A minibinder for the regulator of nucleoside diphosphate kinase

A phenylalanine sits at the end of a helix in the target, the regulator of nucleoside diphosphate kinase, with a tyrosine in the loop just beyond it. The rest of the site mixes charged side chains with nonpolar ones.

Target sequence: MVVRTIYITEYDVSRLEDLLELAKEFNYRDRDDLKKLEEELSVAKVVDSKDIPPNIVTMNSKFRLRDLNADKEMVLTLVFPKDANIEKGKISVVSPIGTATLGYSVGDTIEWNIRSAAKKFKIEEILYQPEAAGDFHL

Starting binder, 78 residues: ESEREKEIKLLQMLLIRIKEQADWGDTDGVDDAFEVLFENGNITKKEFKELRSLIKDGEVDFEKVIKILEKVLKRLKN

Structure prediction before any mutation:
């Protein structure tokens, strides 16, 4: 089995542990996204916030994502559930797109399977990464 | 954290996921989510049957699902 190695900060891991424990109670029987995130976290490259590469999507990062089939772009911010707001582009880390993007880098292609179709997206740019800006509390 | 606060947080998280699924037309696993809510005692038998009736031929009436779940959440907060 091939599990893609992601980068994540120690700070983000510590905050995600409680969230994922709570989310297991709503682990949909046929949904793989939360399970895949748990697997990725188990083998993730965990680093101090000051050492995270600036091209990695971290919690509270704002990034540009391109739908490769539609050739359309969107700007999203990866947030904890309490800050989710789809109208403002703030997607939760426990949502399908959120689980697919955390810890991935600029240039990576991710897939989101909707029913019988795989949709492919490319992470094109980090517009704001808290760690790169010195915002280590975010 | 009280059991009630935990139930509120769990339903909030599910509602966030459902809203994002609605935005992308992603119907996978919605019926299983209703089963989890019912088995955990978060919704009544009447609410469960109503929610299940909103899934038809692989389509989900997300607008009505979200309305029902928001009503449940409001009840839990009282």
């Amino acid at each position: 089995m091939v599990v893609r190695t992601i980068y994540i900060t120690e700070y983000d891991v510590s905050r995600l542990e409680d969230l994922l424990e709570l989310a297991k109670e709503f682990n949909y029987r046929d949904r793989d996204d939360l399970k895949k995130l748990e697997e990725e976290l188990s083998v993730a490259k965990v680093v101090d916030s000051k050492d995270i590469p600036p091209n990695i999507v971290t919690m509270n990062s704002k990034f540009r994502l391109r739908d490769l089939n539609a050739d359309k772009e969107m700007v999203l911010t990866l947030v904890f559930p309490k800050d989710a707001n789809i109208e403002k582009g703030k997607i939760s880390v426990v949502s399908p797109i959120g689980t697919a993007t955390l810890g991935y880098s600029v240039g990576d292609t991710i897939e989101w399977n909707i029913r019988s179709a795989a949709k492919k997206f490319k992470i094109e740019e980090i517009l704001y990464q808290p760690e790169a800006a010195g915002d280590f509390h975010l | 954290e009280s059991e009630r606060e935990k139930e509120i947080k769990l339903l909030q998280m599910l509602l966030i996921r459902i809203k994002e699924q609605a935005d992308w037309g992603d119907t996978d696993g919605v019926d299983d989510a209703f089963e989890v809510l019912f088995e955990n005692g978060n919704i009544t038998k009447k609410e469960f049957k109503e929610l299940r009736s909103l899934i038809k031929d692989g389509e989900v009436d997300f607008e009505k699902v979200i309305k029902i779940l928001e009503k449940v959440l409001k009840r839990l907060k009282n």

That phenylalanine is the target's F26, and the tyrosine is Y28. The binder lays its first helix across the site, with further contacts from its second helix and loops. All complexes here are modelled, so structures and binding outcomes alike are predictions rather than measurements. Each variant is made from, and compared with, the current lead, initially the starting binder.

R17->I, in the binder's first helix, is predicted to weaken binding. The arginine forms a salt bridge with target D33, hydrogen-bonds to the backbone of target V94 and rests against target L34. Isoleucine cannot supply those polar interactions, which probably explains the loss, although its own placement is uncertain. The binder keeps R17.

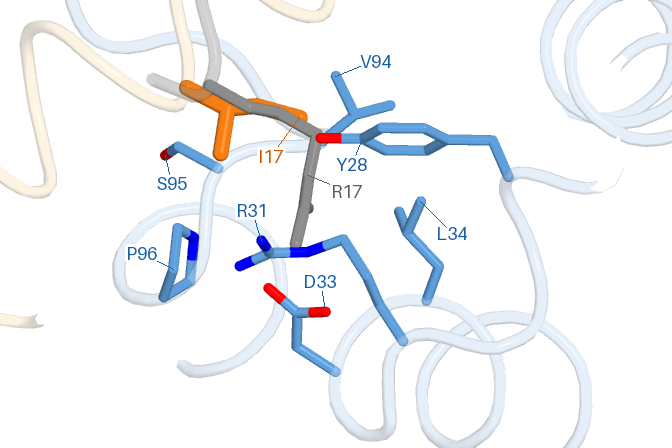
R17->I near target D33, L34 and V94, with the old side chain gray, the new one orange and target residues blue. Throughout, dashed lines are the polar contacts of just the one model drawn; the text goes by what most predictions agree on, which may be fewer bonds.

In the L10->F variant, the modelled interaction is greatly strengthened. On the first helix, leucine lies against target L22, E25 and F26. Phenylalanine gives up E25 but reaches Y28, and binder R17 gains a hydrogen bond to that tyrosine. A broad, flat ring seems well suited to the target's aromatic pair. This variant becomes the current lead.

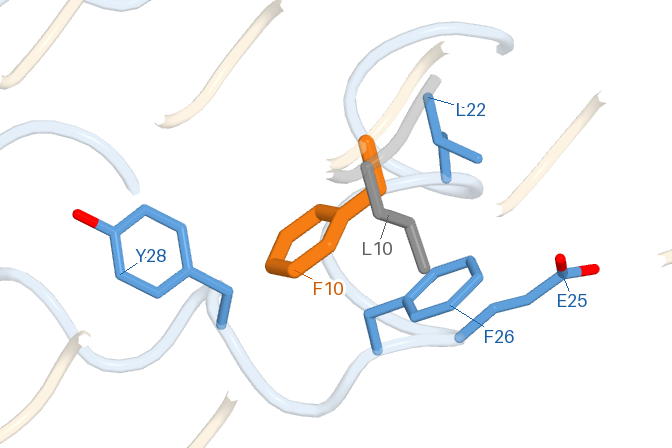
L10->F beside target L22, E25, F26 and Y28.

The predicted affinity conferred by E3->R with N42->I exceeds that of the current lead. Binder E3, early in the first helix, has no stable contact, and loop residue N42 only grazes target F26. Both new side chains settle against that ring. Covering it more fully may be the benefit, but neither replacement can be credited alone. Both are carried forward.

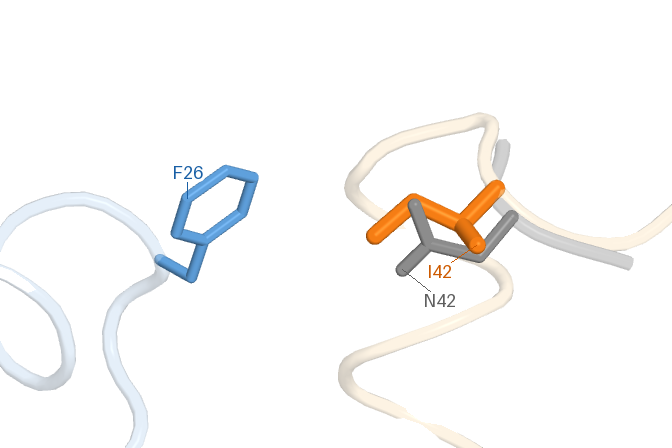
N42->I beside target F26.

Bearing W24->N, the binder is predicted to bind far less strongly. At the end of the first helix, tryptophan spreads across target M74, W112, I114 and F121. The small, polar asparagine reaches only W112 and I114, probably leaving this hydrophobic patch poorly covered. The salt bridge from binder E59 to target R115 also disappears. W24 stays.

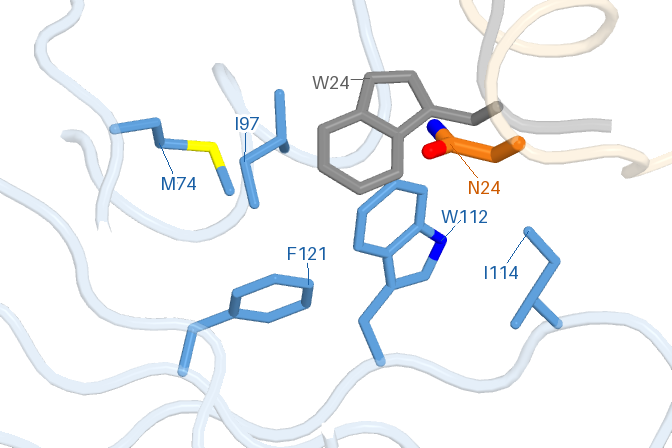
W24->N among target M74, W112, I114 and F121.

In this model, F10->W with R17->W appears to leave the binder much worse at binding. Binder W10 still meets target F26 and Y28 and adds A23. Binder W17 merely rests on target R31, without the arginine's bonds to Y28, D33 and V94. That echoes the earlier loss of the arginine, though excess bulk at position 10 could also contribute. Neither is kept.

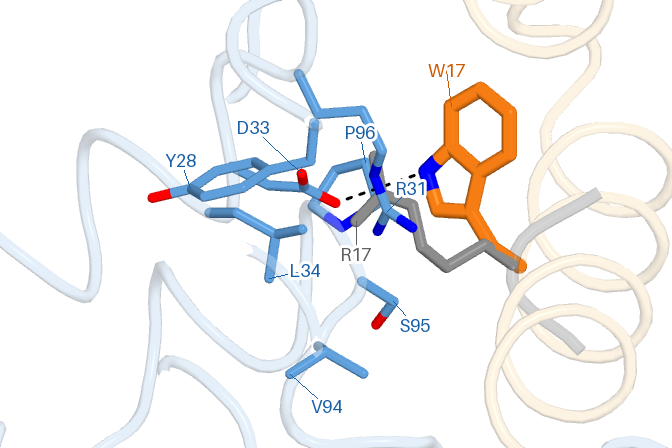
R17->W with target Y28, R31, D33 and V94.

With A22->K and W24->F together, predicted binding stays about level. Position 22, on the binder's first helix, makes no lasting target contact as either residue. Binder F24 holds on to target M74 and W112 while losing I114 and F121. Set beside the asparagine result, this suggests that a smaller aromatic ring can do much of tryptophan's job. The current lead is unchanged.

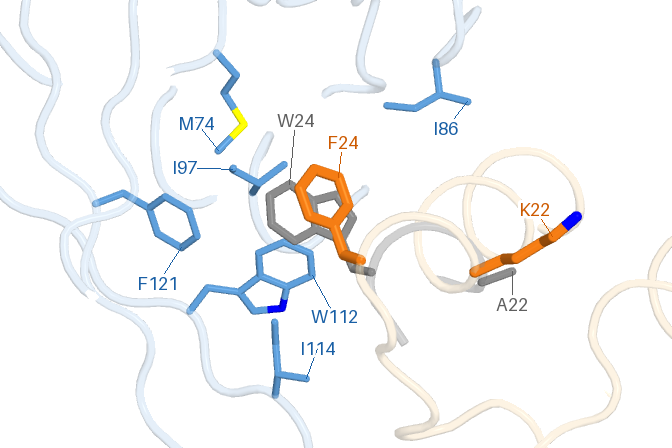
W24->F and A22->K with target M74, W112, I114 and F121.

E7->A, in the first helix, leaves predicted binding essentially as it is. Both glutamate and alanine touch target F26, so the contact probably needs only the part of the side chain nearest the backbone, with little help from the charge. The binder retains E7.

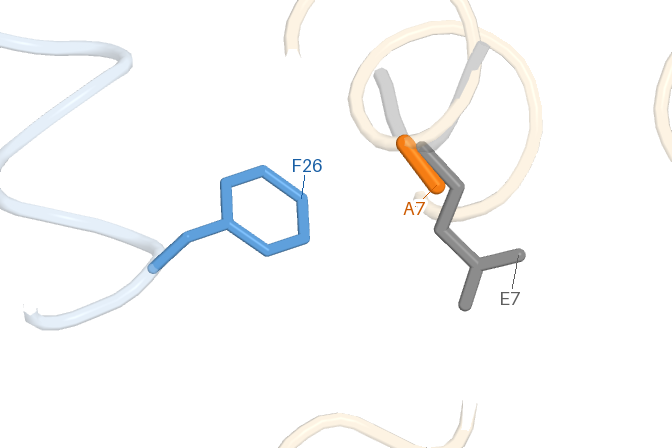
E7->A next to target F26.

In the V36->L variant, the computed interaction is weakened. From the binder's second helix, valine rests against target Y28, and leucine touches N27 as well. Meanwhile binder R17 stops packing against Y28. The longer side chain may fit less comfortably by the target's loop, a reminder that an added contact need not be favorable. Valine stays.

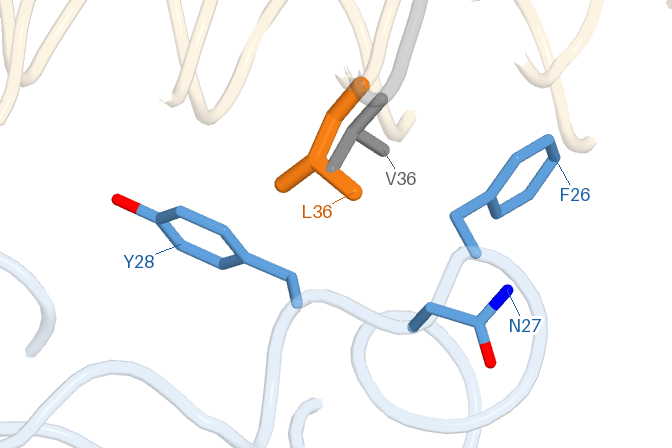
V36->L alongside target F26, N27 and Y28.

The affinity expected from D32->H roughly equals that of the current lead. In this comparison the aspartate, on the second helix, has no persistent partner, while histidine leans on target Y28. The new contact brings no evident benefit, and the replacement is not adopted.

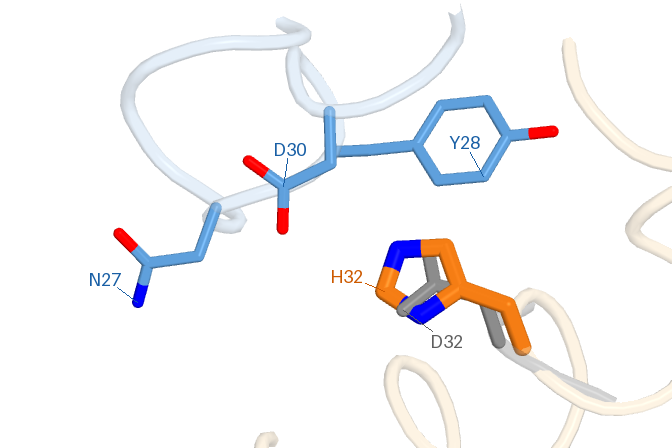
D32->H near target N27, Y28 and D30.

Carrying F10->H, the binder is expected to hold the target much less tightly. Histidine contacts target L22, E25 and F26, as the original leucine does, and misses Y28. Binder K6 also loses its salt bridge to target E25. Aromatic character alone seems insufficient when the ring is smaller and more polar. F10 remains.

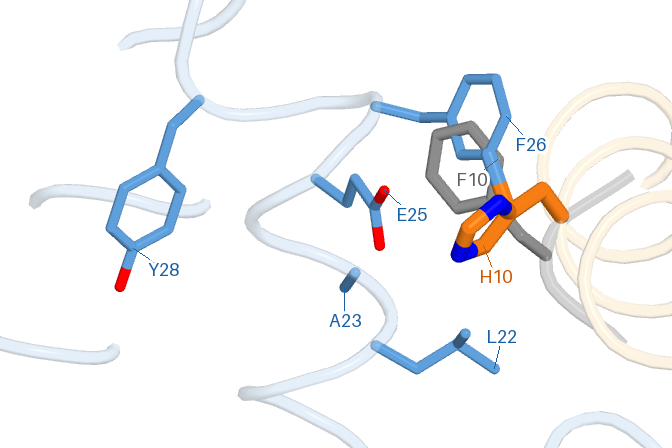
F10->H with target L22, E25, F26 and Y28.

As modelled, D26->M appears to leave the binder no better or worse at binding. This binder loop residue trades a salt bridge with target R31 for nonpolar contacts with target P96, W112 and I114. Elsewhere, binder W24 loses target W112, and binder G25 and E59 let go of target R115. The gains and losses plausibly cancel, and the aspartate is retained.

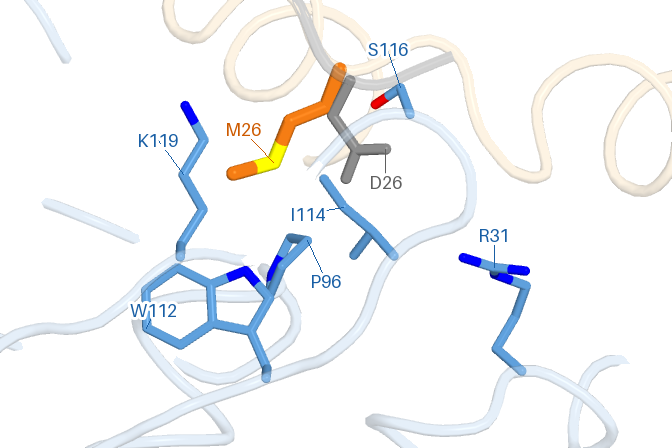
D26->M among target R31, P96, W112 and I114.

With F10->I, predicted binding goes down sharply. Isoleucine keeps target F26 but not Y28, and the salt bridge from binder D28 to target R31 is lost. Like leucine, it is hydrophobic yet apparently lacks the reach and flat face to engage both target rings. The current lead stands.

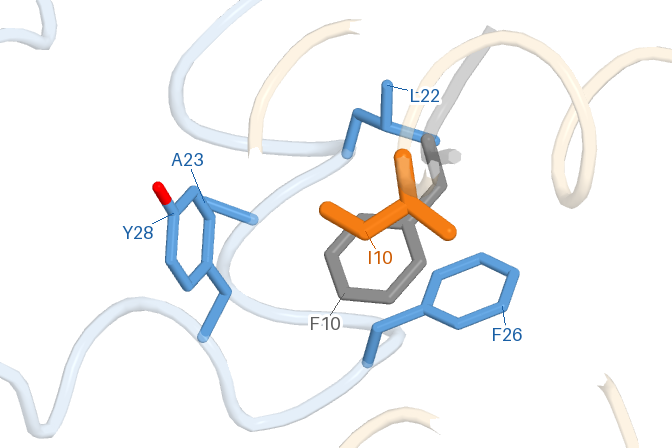
F10->I beside target F26 and Y28.

V36->E, on the second helix, weakens binding in the model. Glutamate, like leucine before it, adds target N27 to valine's contact with Y28. Since chemically different, longer side chains both lose ground, a compact shape may be what suits this spot. Placing a charge against the tyrosine could carry its own cost. V36 is kept.

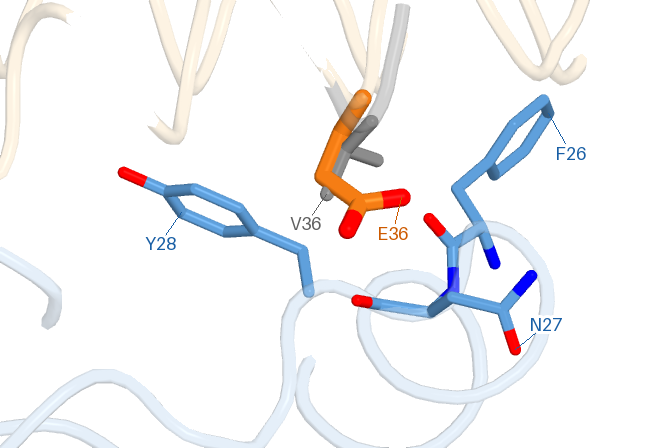
V36->E near target F26, N27 and Y28.

In the D23->F variant, the predicted interaction is strengthened. Late in the first helix, both residues lie against I86 in a target loop. Phenylalanine offers that isoleucine a nonpolar face in place of a carboxylate, which prefers water. The better match apparently outweighs the contacts lost between binder E20 and target I86 and between binder W24 and target I114. This variant becomes the current lead.

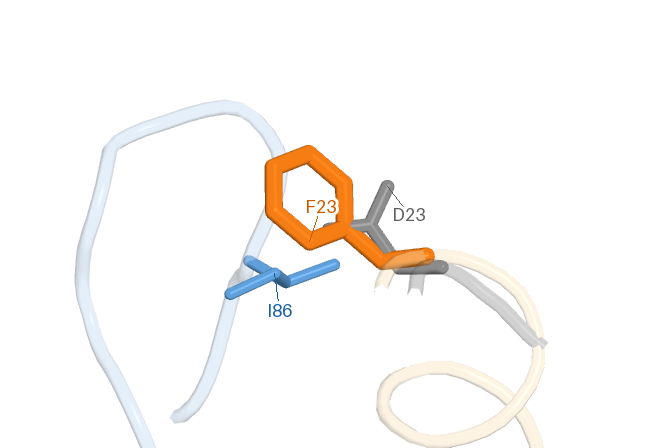
D23->F beside target I86.

The computed affinity with F10->L and M13->Y trails far behind that of the current lead. Binder L10 touches target F26 but loses Y28. One helical turn along, tyrosine preserves methionine's contacts with target Y28 and V94 and adds L34. Earlier results make the leucine a likely cause, while the tyrosine's own effect remains unknown. Both are set aside.

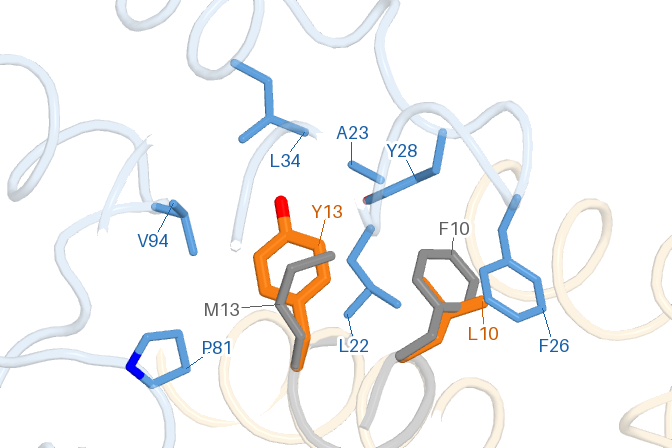
M13->Y and F10->L with target F26, Y28, L34 and V94.

Bearing F10->L and E20->D, the binder is predicted to bind far less strongly. Leucine again misses target Y28. On the first helix, binder E20 lies against target I91 and hydrogen-bonds to target S95 and the backbone of S92. Aspartate, a carbon shorter, only rests against S95. Those missing bonds may add to the damage, but their cost cannot be separated from the leucine's. Neither replacement is retained.

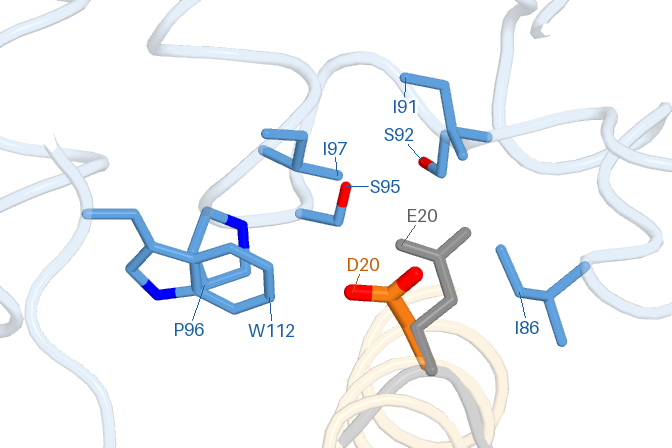
E20->D near target I91, S92 and S95.

In this model, F10->L with F23->Y appears to leave the binder worse at binding. Position 10 loses target Y28 as before, while binder Y23 maintains the contact with target I86. The drop is milder than in the other pairings with leucine. The tyrosine may be better tolerated than those partners, or even helpful, but the contacts do not settle this. The current lead is unchanged.

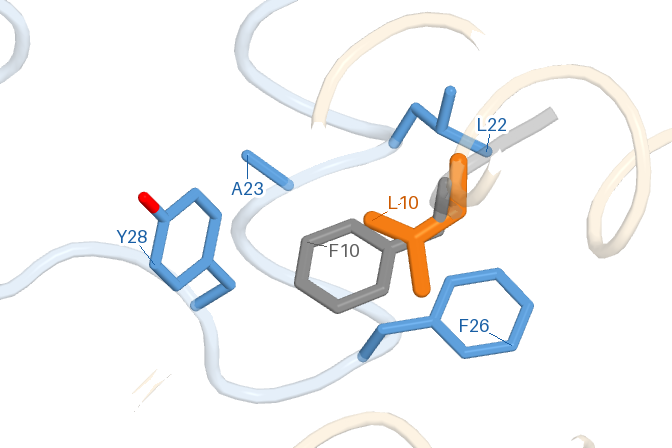
F10->L among target L22, A23, F26 and Y28.

With E7->D and G29->Q, computed binding falls steeply. Binder D7 still touches target F26. In the binder's loop, glycine hardly reaches target R31, whereas glutamine lies against it and forms a hydrogen bond. Binder D28 and D32, however, lose their salt bridges to that arginine. Glutamine may displace better partners, and aspartate tends to destabilize helices, so either replacement could contribute. Neither is kept.

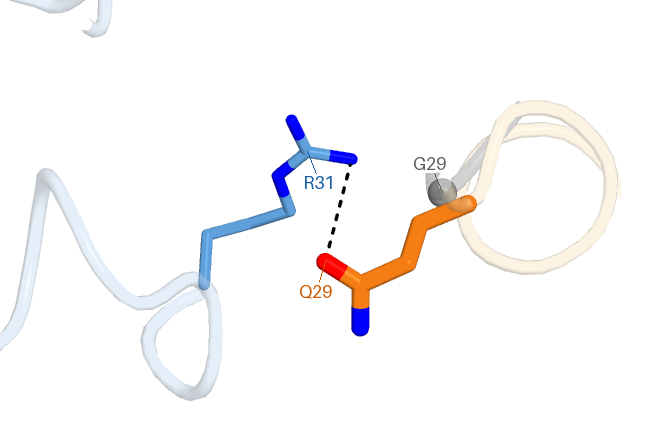
G29->Q next to target R31.

The best design overall carries E3->R, L10->F, D23->F and N42->I. It is predicted to bind far better than the starting binder, and its interface is modelled with confidence.

Final sequence: ESRREKEIKFLQMLLIRIKEQAFWGDTDGVDDAFEVLFENGIITKKEFKELRSLIKDGEVDFEKVIKILEKVLKRLKN

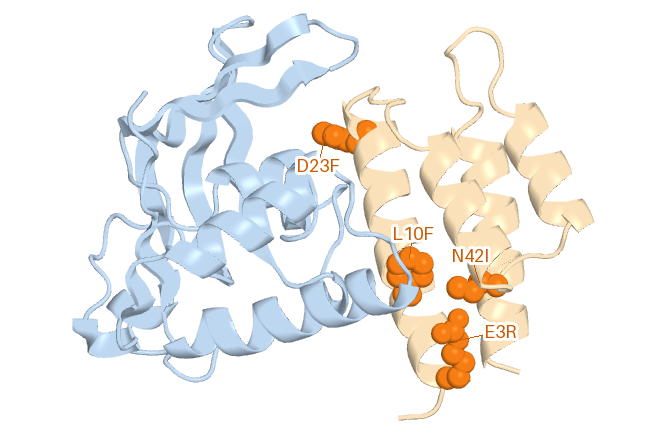
The whole final complex, with the target pale blue, the binder pale orange and side chains that differ from the start as orange spheres.

The predictions favor, above all, a binder that fits closely around target F26 and Y28. Phenylalanine at binder position 10 meets both rings, whereas leucine, isoleucine and histidine miss Y28 and fare much worse. Tryptophan there is seen only in a losing pair. Compact valine is preferred over leucine or glutamate at binder position 36, and R3 with I42 helps as a pair, both touching target F26.

Farther along the first helix, the predictions favor aromatic side chains: phenylalanine at position 23 against target I86, and tryptophan, or perhaps phenylalanine, at 24 against target M74 and W112. Between these nonpolar regions, binder position 17 is best left as arginine, bonding to target Y28, D33 and V94. Glutamate at 20 and glycine at 29 are sensible to preserve, though that evidence comes from paired replacements. The things to avoid are small polar residues on the hydrophobic patches and the loss of that central arginine, and an extra contact, as at binder positions 26 and 32, does not by itself promise stronger predicted binding.